Q: The target is general secretion pathway protein GspE from Prochlorothrix hollandica: MPLGEILLRRELITSDNLRSALQAQHQTPNKRLGEILIEQGLITLEDLEASIQEQHWRRNGFWFLND

The starting antibody Fv, numbered sequentially along each chain, is: VH: QVQLQESGPGLVKPSETLSLTCTVSGGPISSKDFYWGWIRQPPGKGLEWIGSIRYDGITYYNPSLKSRVTISVDTSKNQFSLKMNSMTAADTAVYYCARGISLFAHGGGGDEELIFSYWGQGTLVTVSS VL: QSALTQPPSVSGAPGQRVAISCTGSSANIGAGSYVHWYQQLPRTAPKLLIYGNNRRASGVPDRFSGSQSGTSASLVITGLQPEDEADYFCQSRDYSLRAEVFGTGTKVTVL

Backbone model:
């Protein structure tokens, strides 16, 4: 599951926030999505770290309680 | 609520090897984008970065310590470890393990700026001369 | 160990403002490396306080603020409280050394 979808499921960002951030990332391709979302004030570092950890768990089949 | 806990001997003889282990709970050690670091603090002094290991096993070392430091990971135990050879009295310090994240990817190519957001409680290692 | 330079101590009365400088070089802060700040309460591990020059970590009161200019950074504490008495360390990456470097540390004393 992509990080952006995890952030949506956690209700940390809206679909419009994600679309705007992806457009910004396309114009600055060396920046990571998490960096852009933090710069825009949409998520915190803690939100990002928790979402990265969830992404790992989902990829490895450990995530079943928060679906 | 990731937690880190250092373990290992509190006393090391001069010229011997320090071996420390950091046990990680509340999150997997192999998560992409996480780095696992060792940082030390001599009593009453500042912090010194020893080195870090990336989620995929690539290591980064402080150049001043590189010749005698090895950092490794054991994903089956959710642990990472520090070995430091040829210990001297100058190596007496509190040793911390920490989780870092590379948020700001400047220059695209292996130079990572690490933010250490989670720390262990630290363990004092004394090297008696 | 290469280090970022900080004043050894600063002090203020409760409610006052204190500022802590962090002076680096063209190889670290001056190369555009971000500055992070850690608070270390007596006999505890460091705790992330500020990251990316000016962003507060989760749970950090808004009386803590950070800034960066040129080769230097600053941490400002307004409305100083007794619980702010701690050591404070800045951190930046040094691109010449290819190493994380910390500041020399500043003890904040609340009078």

A: Every structure and binding outcome here is a computed prediction, not a measurement.

Q: What do heavy-chain S30D and light-chain R55H do?

A: Predicted affinity increases, and both are kept. In CDR-H1, D30 hydrogen-bonds to target H56, which serine only grazed. In CDR-L2, H55 still rests against target I38 but gives up arginine's contact with E39 and its hydrogen bonds to the target backbone. Either substitution could account for the gain.

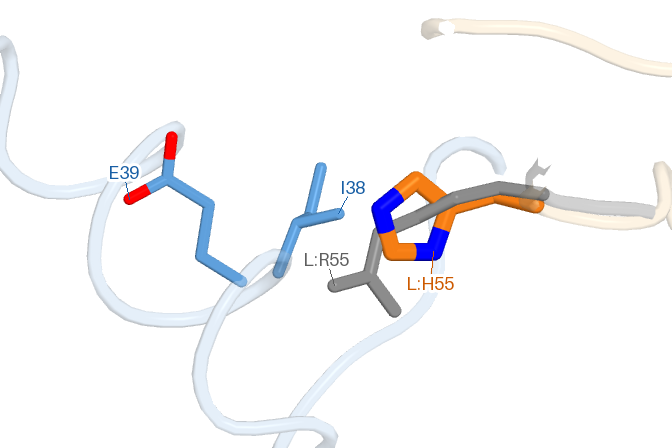
Light-chain R55H near target I38 and E39, with the old side chain gray, the new one orange and target residues blue. Dashes in these pictures mark polar contacts in a single prediction; the text goes by what most predictions agree on, which may be fewer bonds.

Q: And heavy-chain P28K and A105Q with light-chain H55R?

A: The modelled interface deteriorates sharply, and no reliable pose emerges. Heavy-chain P28 had lain against target Q53, H56 and W57, and A105, in CDR-H3, against R32. Without new contacts to inspect, the cause stays open.

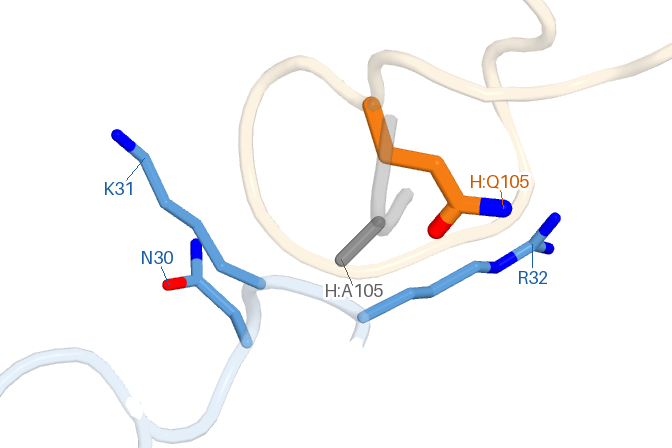
Heavy-chain A105Q near target N30, K31 and R32.

Q: What about heavy-chain S117N alone?

A: It scores below the running best. Asparagine keeps this CDR-H3 position's hydrogen bond to target E49, but heavy-chain F34 and I101 lose their packing on that glutamate. Despite new contacts elsewhere, the larger side chain may unsettle the fit around E49.

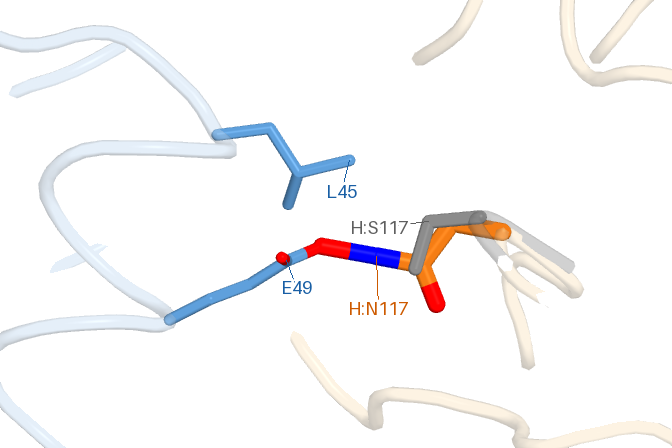
Heavy-chain S117N beside target L45 and E49.

Q: How do heavy-chain D30S and L103F fare with light-chain H55R?

A: The design is far less likely to bind, by the model, and cannot be placed with confidence. With both reversions, it is simply the starting antibody plus L103F. That suggests phenylalanine sits poorly where this CDR-H3 leucine packed on target E35 and I38.

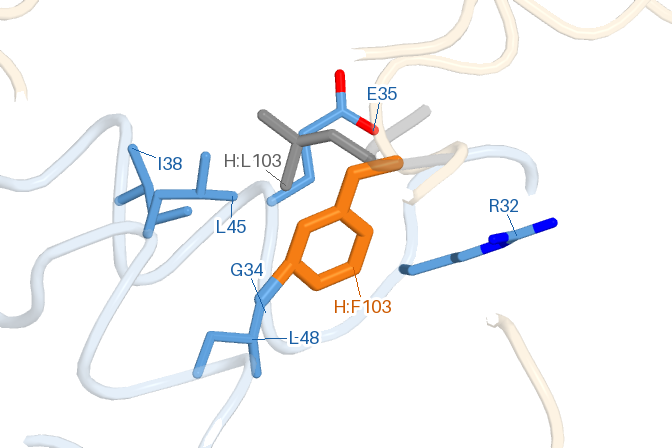
Heavy-chain L103F amid target G34, E35, I38, L45 and L48.

Q: Suppose only heavy-chain D30S and L103F are made?

A: Predicted affinity decreases, though less steeply. S30 manages a hydrogen bond to target H56 and F103 packs on E35 and I38, while light-chain S58 loses its packing on target E46. This design differs from the previous one only at light-chain 55, so histidine outperforms arginine there in this background.

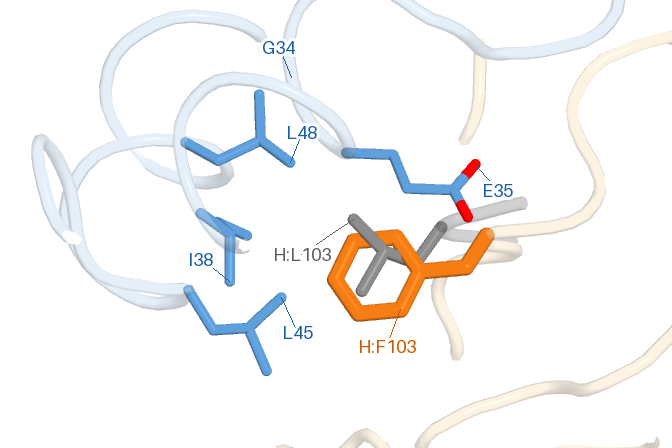
Heavy-chain L103F with target E35, I38 and their neighbors.

Q: What follows from heavy-chain S102T and Y118N?

A: The result is a poorer predicted binder. In CDR-H3, S102 made a backbone hydrogen bond to target R32, whereas T102 holds no lasting contact. Position 118 only brushes target E49 either way. Threonine's branching may disturb the loop, but its effect is not isolated.

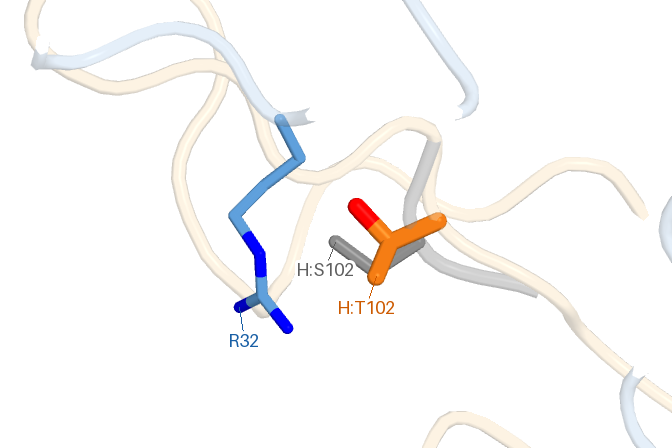
Heavy-chain S102T next to target R32.

Q: And heavy-chain D30N, I101M and A105Y?

A: The modelled interface deteriorates. N30 retains the bond to target H56. In CDR-H3, M101 reaches target L48 and I52 in addition to isoleucine's L45 and E49. Y105 trades alanine's packing on target R32 for glancing contact with N30 and E35. The methionine's wider reach is not enough to carry the combination.

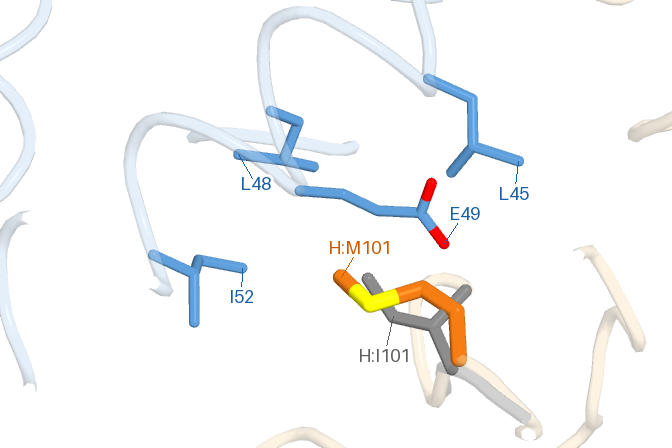
Heavy-chain I101M among target L45, L48, E49 and I52.

Q: How about heavy-chain S31Y, K32W and I101N?

A: They score below the running best. In CDR-H1, Y31 adds target Q53 to serine's contact with H56, and W32 packs on R59 where lysine skimmed I52. N101 hydrogen-bonds to target E49 but no longer packs on L45, and heavy-chain L103 shifts off target E35 and I38. Lost hydrophobic packing may outweigh the additions.

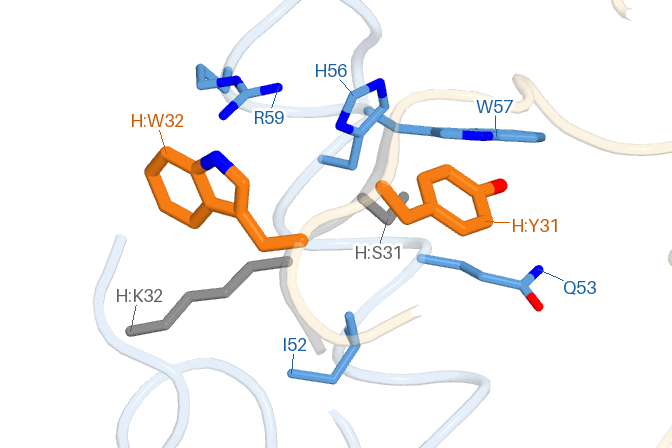
Heavy-chain S31Y and K32W facing target I52, Q53, H56, W57 and R59.

Q: What does heavy-chain G27S do?

A: It gives a better predicted binder and joins the running best. Glycine only grazed target Q53, and serine only grazes Q53 and W57. However, heavy-chain F34 shifts its packing from target E49 to Q53, and heavy-chain R99 gains a hydrogen bond to Q53. Serine, being less flexible, may help indirectly by steadying CDR-H1.

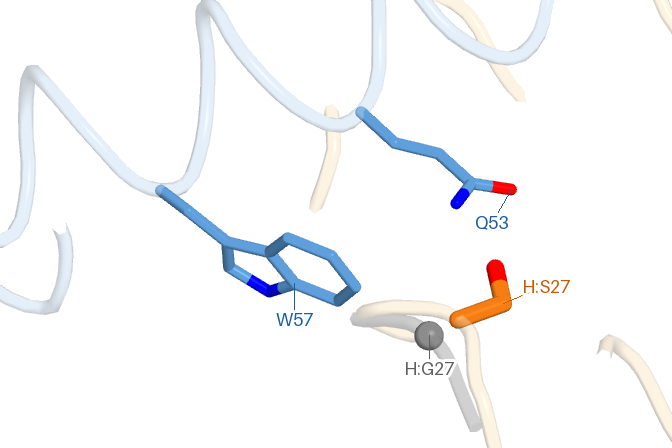
Heavy-chain G27S near target Q53 and W57.

Q: What of heavy-chain P28H and S31N with light-chain Y34R?

A: The modelled interface improves, and all three carry forward. H28 gives up proline's packing on target Q53, keeps H56 and W57, and adds a hydrogen bond to W57. N31 lies against target H56, as serine did. In CDR-L1, R34 forms a salt bridge with target E35, which tyrosine scarcely reached. A positive charge plausibly suits that acidic patch, though the credit cannot be divided.

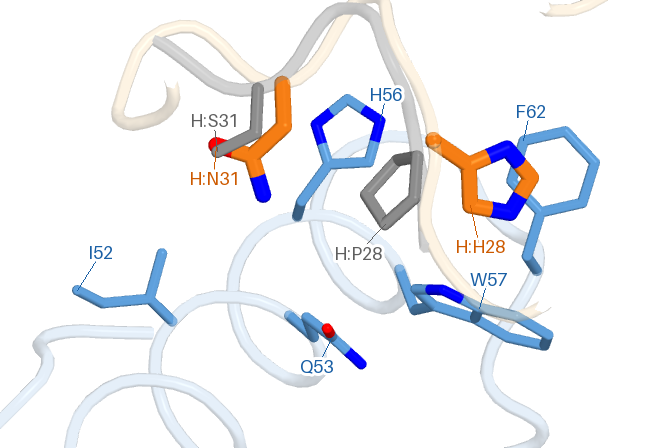
Heavy-chain P28H and S31N beside target Q53, H56 and W57.

Q: And heavy-chain L103I with E112D?

A: Predicted affinity is essentially unchanged, so neither is adopted. I103 packs on target L48 instead of E35 and I38. The shorter D112, also in CDR-H3, loses glutamate's salt bridge with target R32. That bridge may be dispensable, or the two effects may cancel.

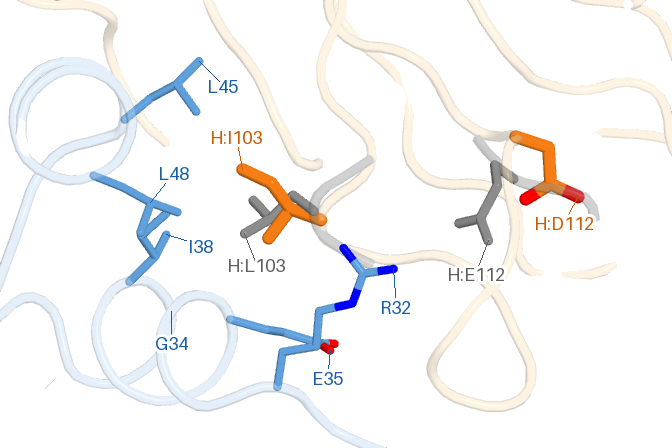
Heavy-chain L103I and E112D with target R32, E35, I38 and L48.

Q: What happens with heavy-chain F34H and F104H?

A: The design is less likely to bind, by the model. In CDR-H1, F34 packed on target E49, I52 and Q53, but H34 makes only faint contact. In CDR-H3, H104 keeps phenylalanine's packing on target E35 and adds a hydrogen bond to it, plus contact with N30. The loop also gains backbone hydrogen bonds, so weaker packing at heavy-chain 34 seems the likelier cost.

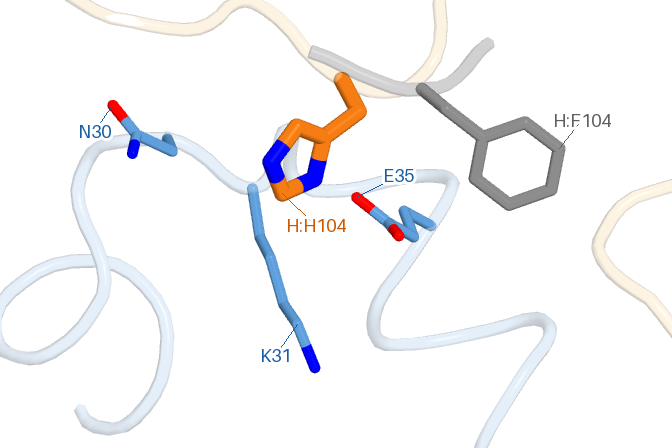
Heavy-chain F104H near target N30, K31 and E35.

Q: How does heavy-chain S117N behave in the present running best?

A: Predicted affinity decreases greatly. The hydrogen bond to target E49 again survives, but heavy-chain G26 and R99 both lose theirs to target Q53. In both backgrounds other contacts suffer, suggesting that serine's small size matters here.

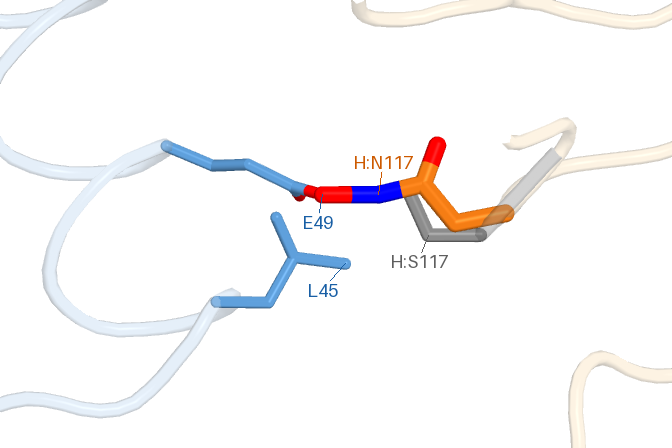
Heavy-chain S117N alongside target L45 and E49.

Q: And heavy-chain G26W?

A: It scores about level with the running best and is not kept. This CDR-H1 position makes a backbone hydrogen bond to target Q53 with either residue, and the tryptophan ring finds no partner.

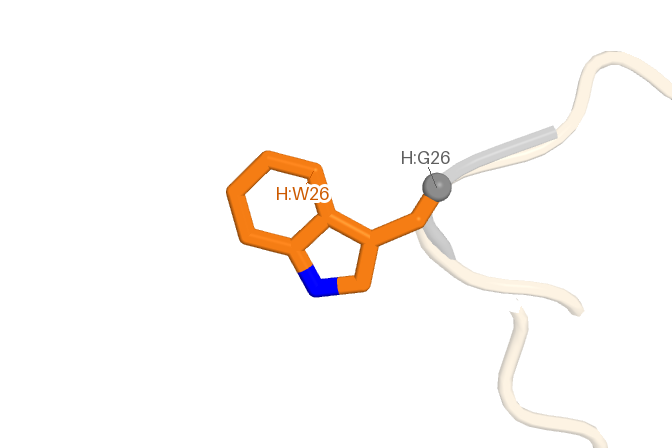
Heavy-chain G26W, with no target residue close enough to draw.

Q: What about heavy-chain S102P?

A: The modelled interface holds steady, and serine stays. Proline preserves the backbone hydrogen bond to target R32 while dropping serine's side-chain bond. Together with the threonine round, this hints that backbone placement matters more than the hydroxyl.

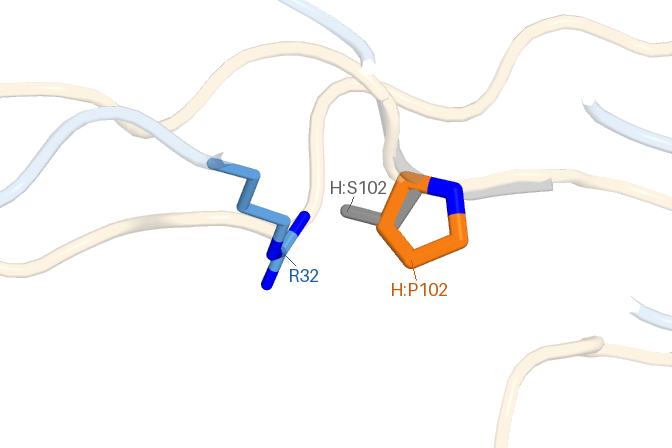
Heavy-chain S102P beside target R32.

Q: How do heavy-chain H28P, F34Y and I101P fare?

A: They make a much poorer predicted binder. P28 retains target H56 but loses W57. Y34 hydrogen-bonds to the backbone of target E49 and keeps packing on E49 and I52, but leaves Q53. P101 loses target L45, and neighboring heavy-chain S102 loses its backbone bond to target R32. Proline may distort CDR-H3, though any of the three could contribute.

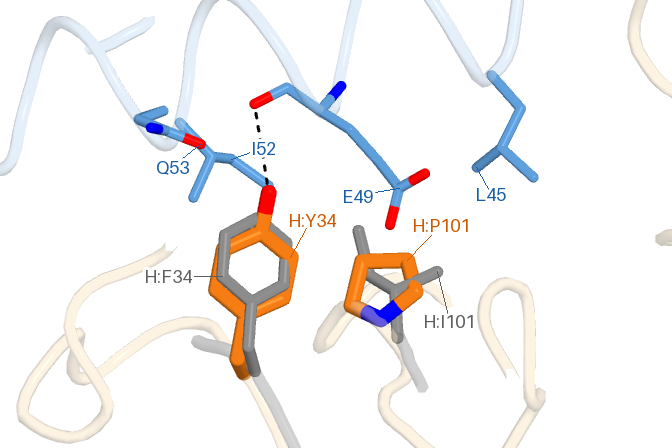
Heavy-chain F34Y and I101P facing target L45, E49, I52 and Q53.

Q: And heavy-chain F34K with L103T?

A: The design scores far below the running best, with no dependable pose. F34 had covered target E49, I52 and Q53, and L103 had covered E35 and I38. Making both more polar probably removes important hydrophobic packing.

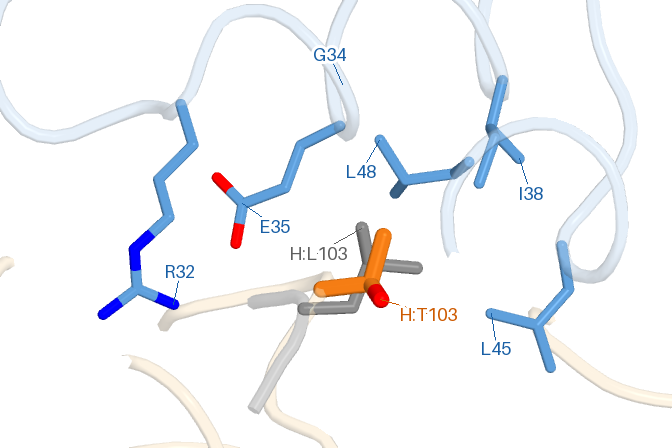
Heavy-chain L103T amid target G34, E35, I38, L45 and L48.

Q: Which design comes out best overall?

A: The one from round ten, with heavy-chain G27S, P28H, S30D and S31N and light-chain Y34R and R55H. Its predicted affinity is far above the start's, and its interface is confidently modelled.

Its sequence is: VH: QVQLQESGPGLVKPSETLSLTCTVSGSHIDNKDFYWGWIRQPPGKGLEWIGSIRYDGITYYNPSLKSRVTISVDTSKNQFSLKMNSMTAADTAVYYCARGISLFAHGGGGDEELIFSYWGQGTLVTVSS VL: QSALTQPPSVSGAPGQRVAISCTGSSANIGAGSRVHWYQQLPRTAPKLLIYGNNHRASGVPDRFSGSQSGTSASLVITGLQPEDEADYFCQSRDYSLRAEVFGTGTKVTVL

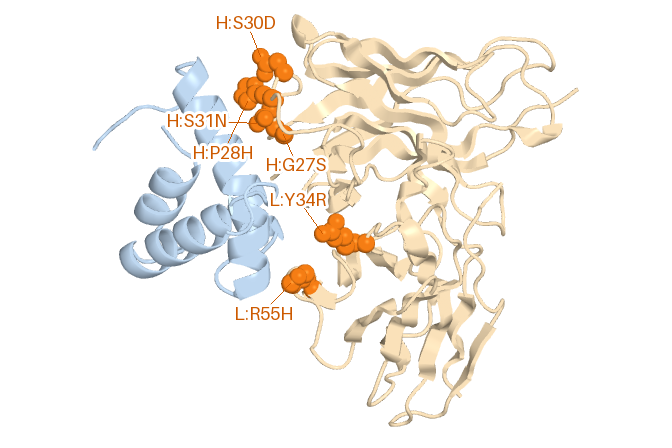
The final complex, with the target pale blue, the binder pale orange and side chains that differ from the start as orange spheres.

Q: What does this target want from a binder?

A: The predictions favor hydrophobic packing on its helices, surrounded by well-placed polar partners. Heavy-chain F34 covers target E49, I52 and Q53, heavy-chain I101 meets L45 and E49, and heavy-chain L103 meets E35 and I38. Light-chain Y51 and H55 also pack on target I38.

The target's glutamates take positive charges or small hydrogen-bond donors: heavy-chain R99 and S117 at E49, light-chain R34 at E35, and light-chain S58 at E46. In CDR-H1, the predictions favor serine over glycine at 27, and the best design presents heavy-chain H28, D30 and N31 to target H56 and W57. Heavy-chain 26 and 102 appear to work mainly through their backbones.

The clearest thing to avoid is asparagine at heavy-chain 117. Combined substitutions also argue, less firmly, against replacing heavy-chain F34 or I101, putting phenylalanine or threonine at heavy-chain 103, or restoring arginine at light-chain 55. Extra contacts are no guarantee of better predicted binding, especially when existing packing is displaced.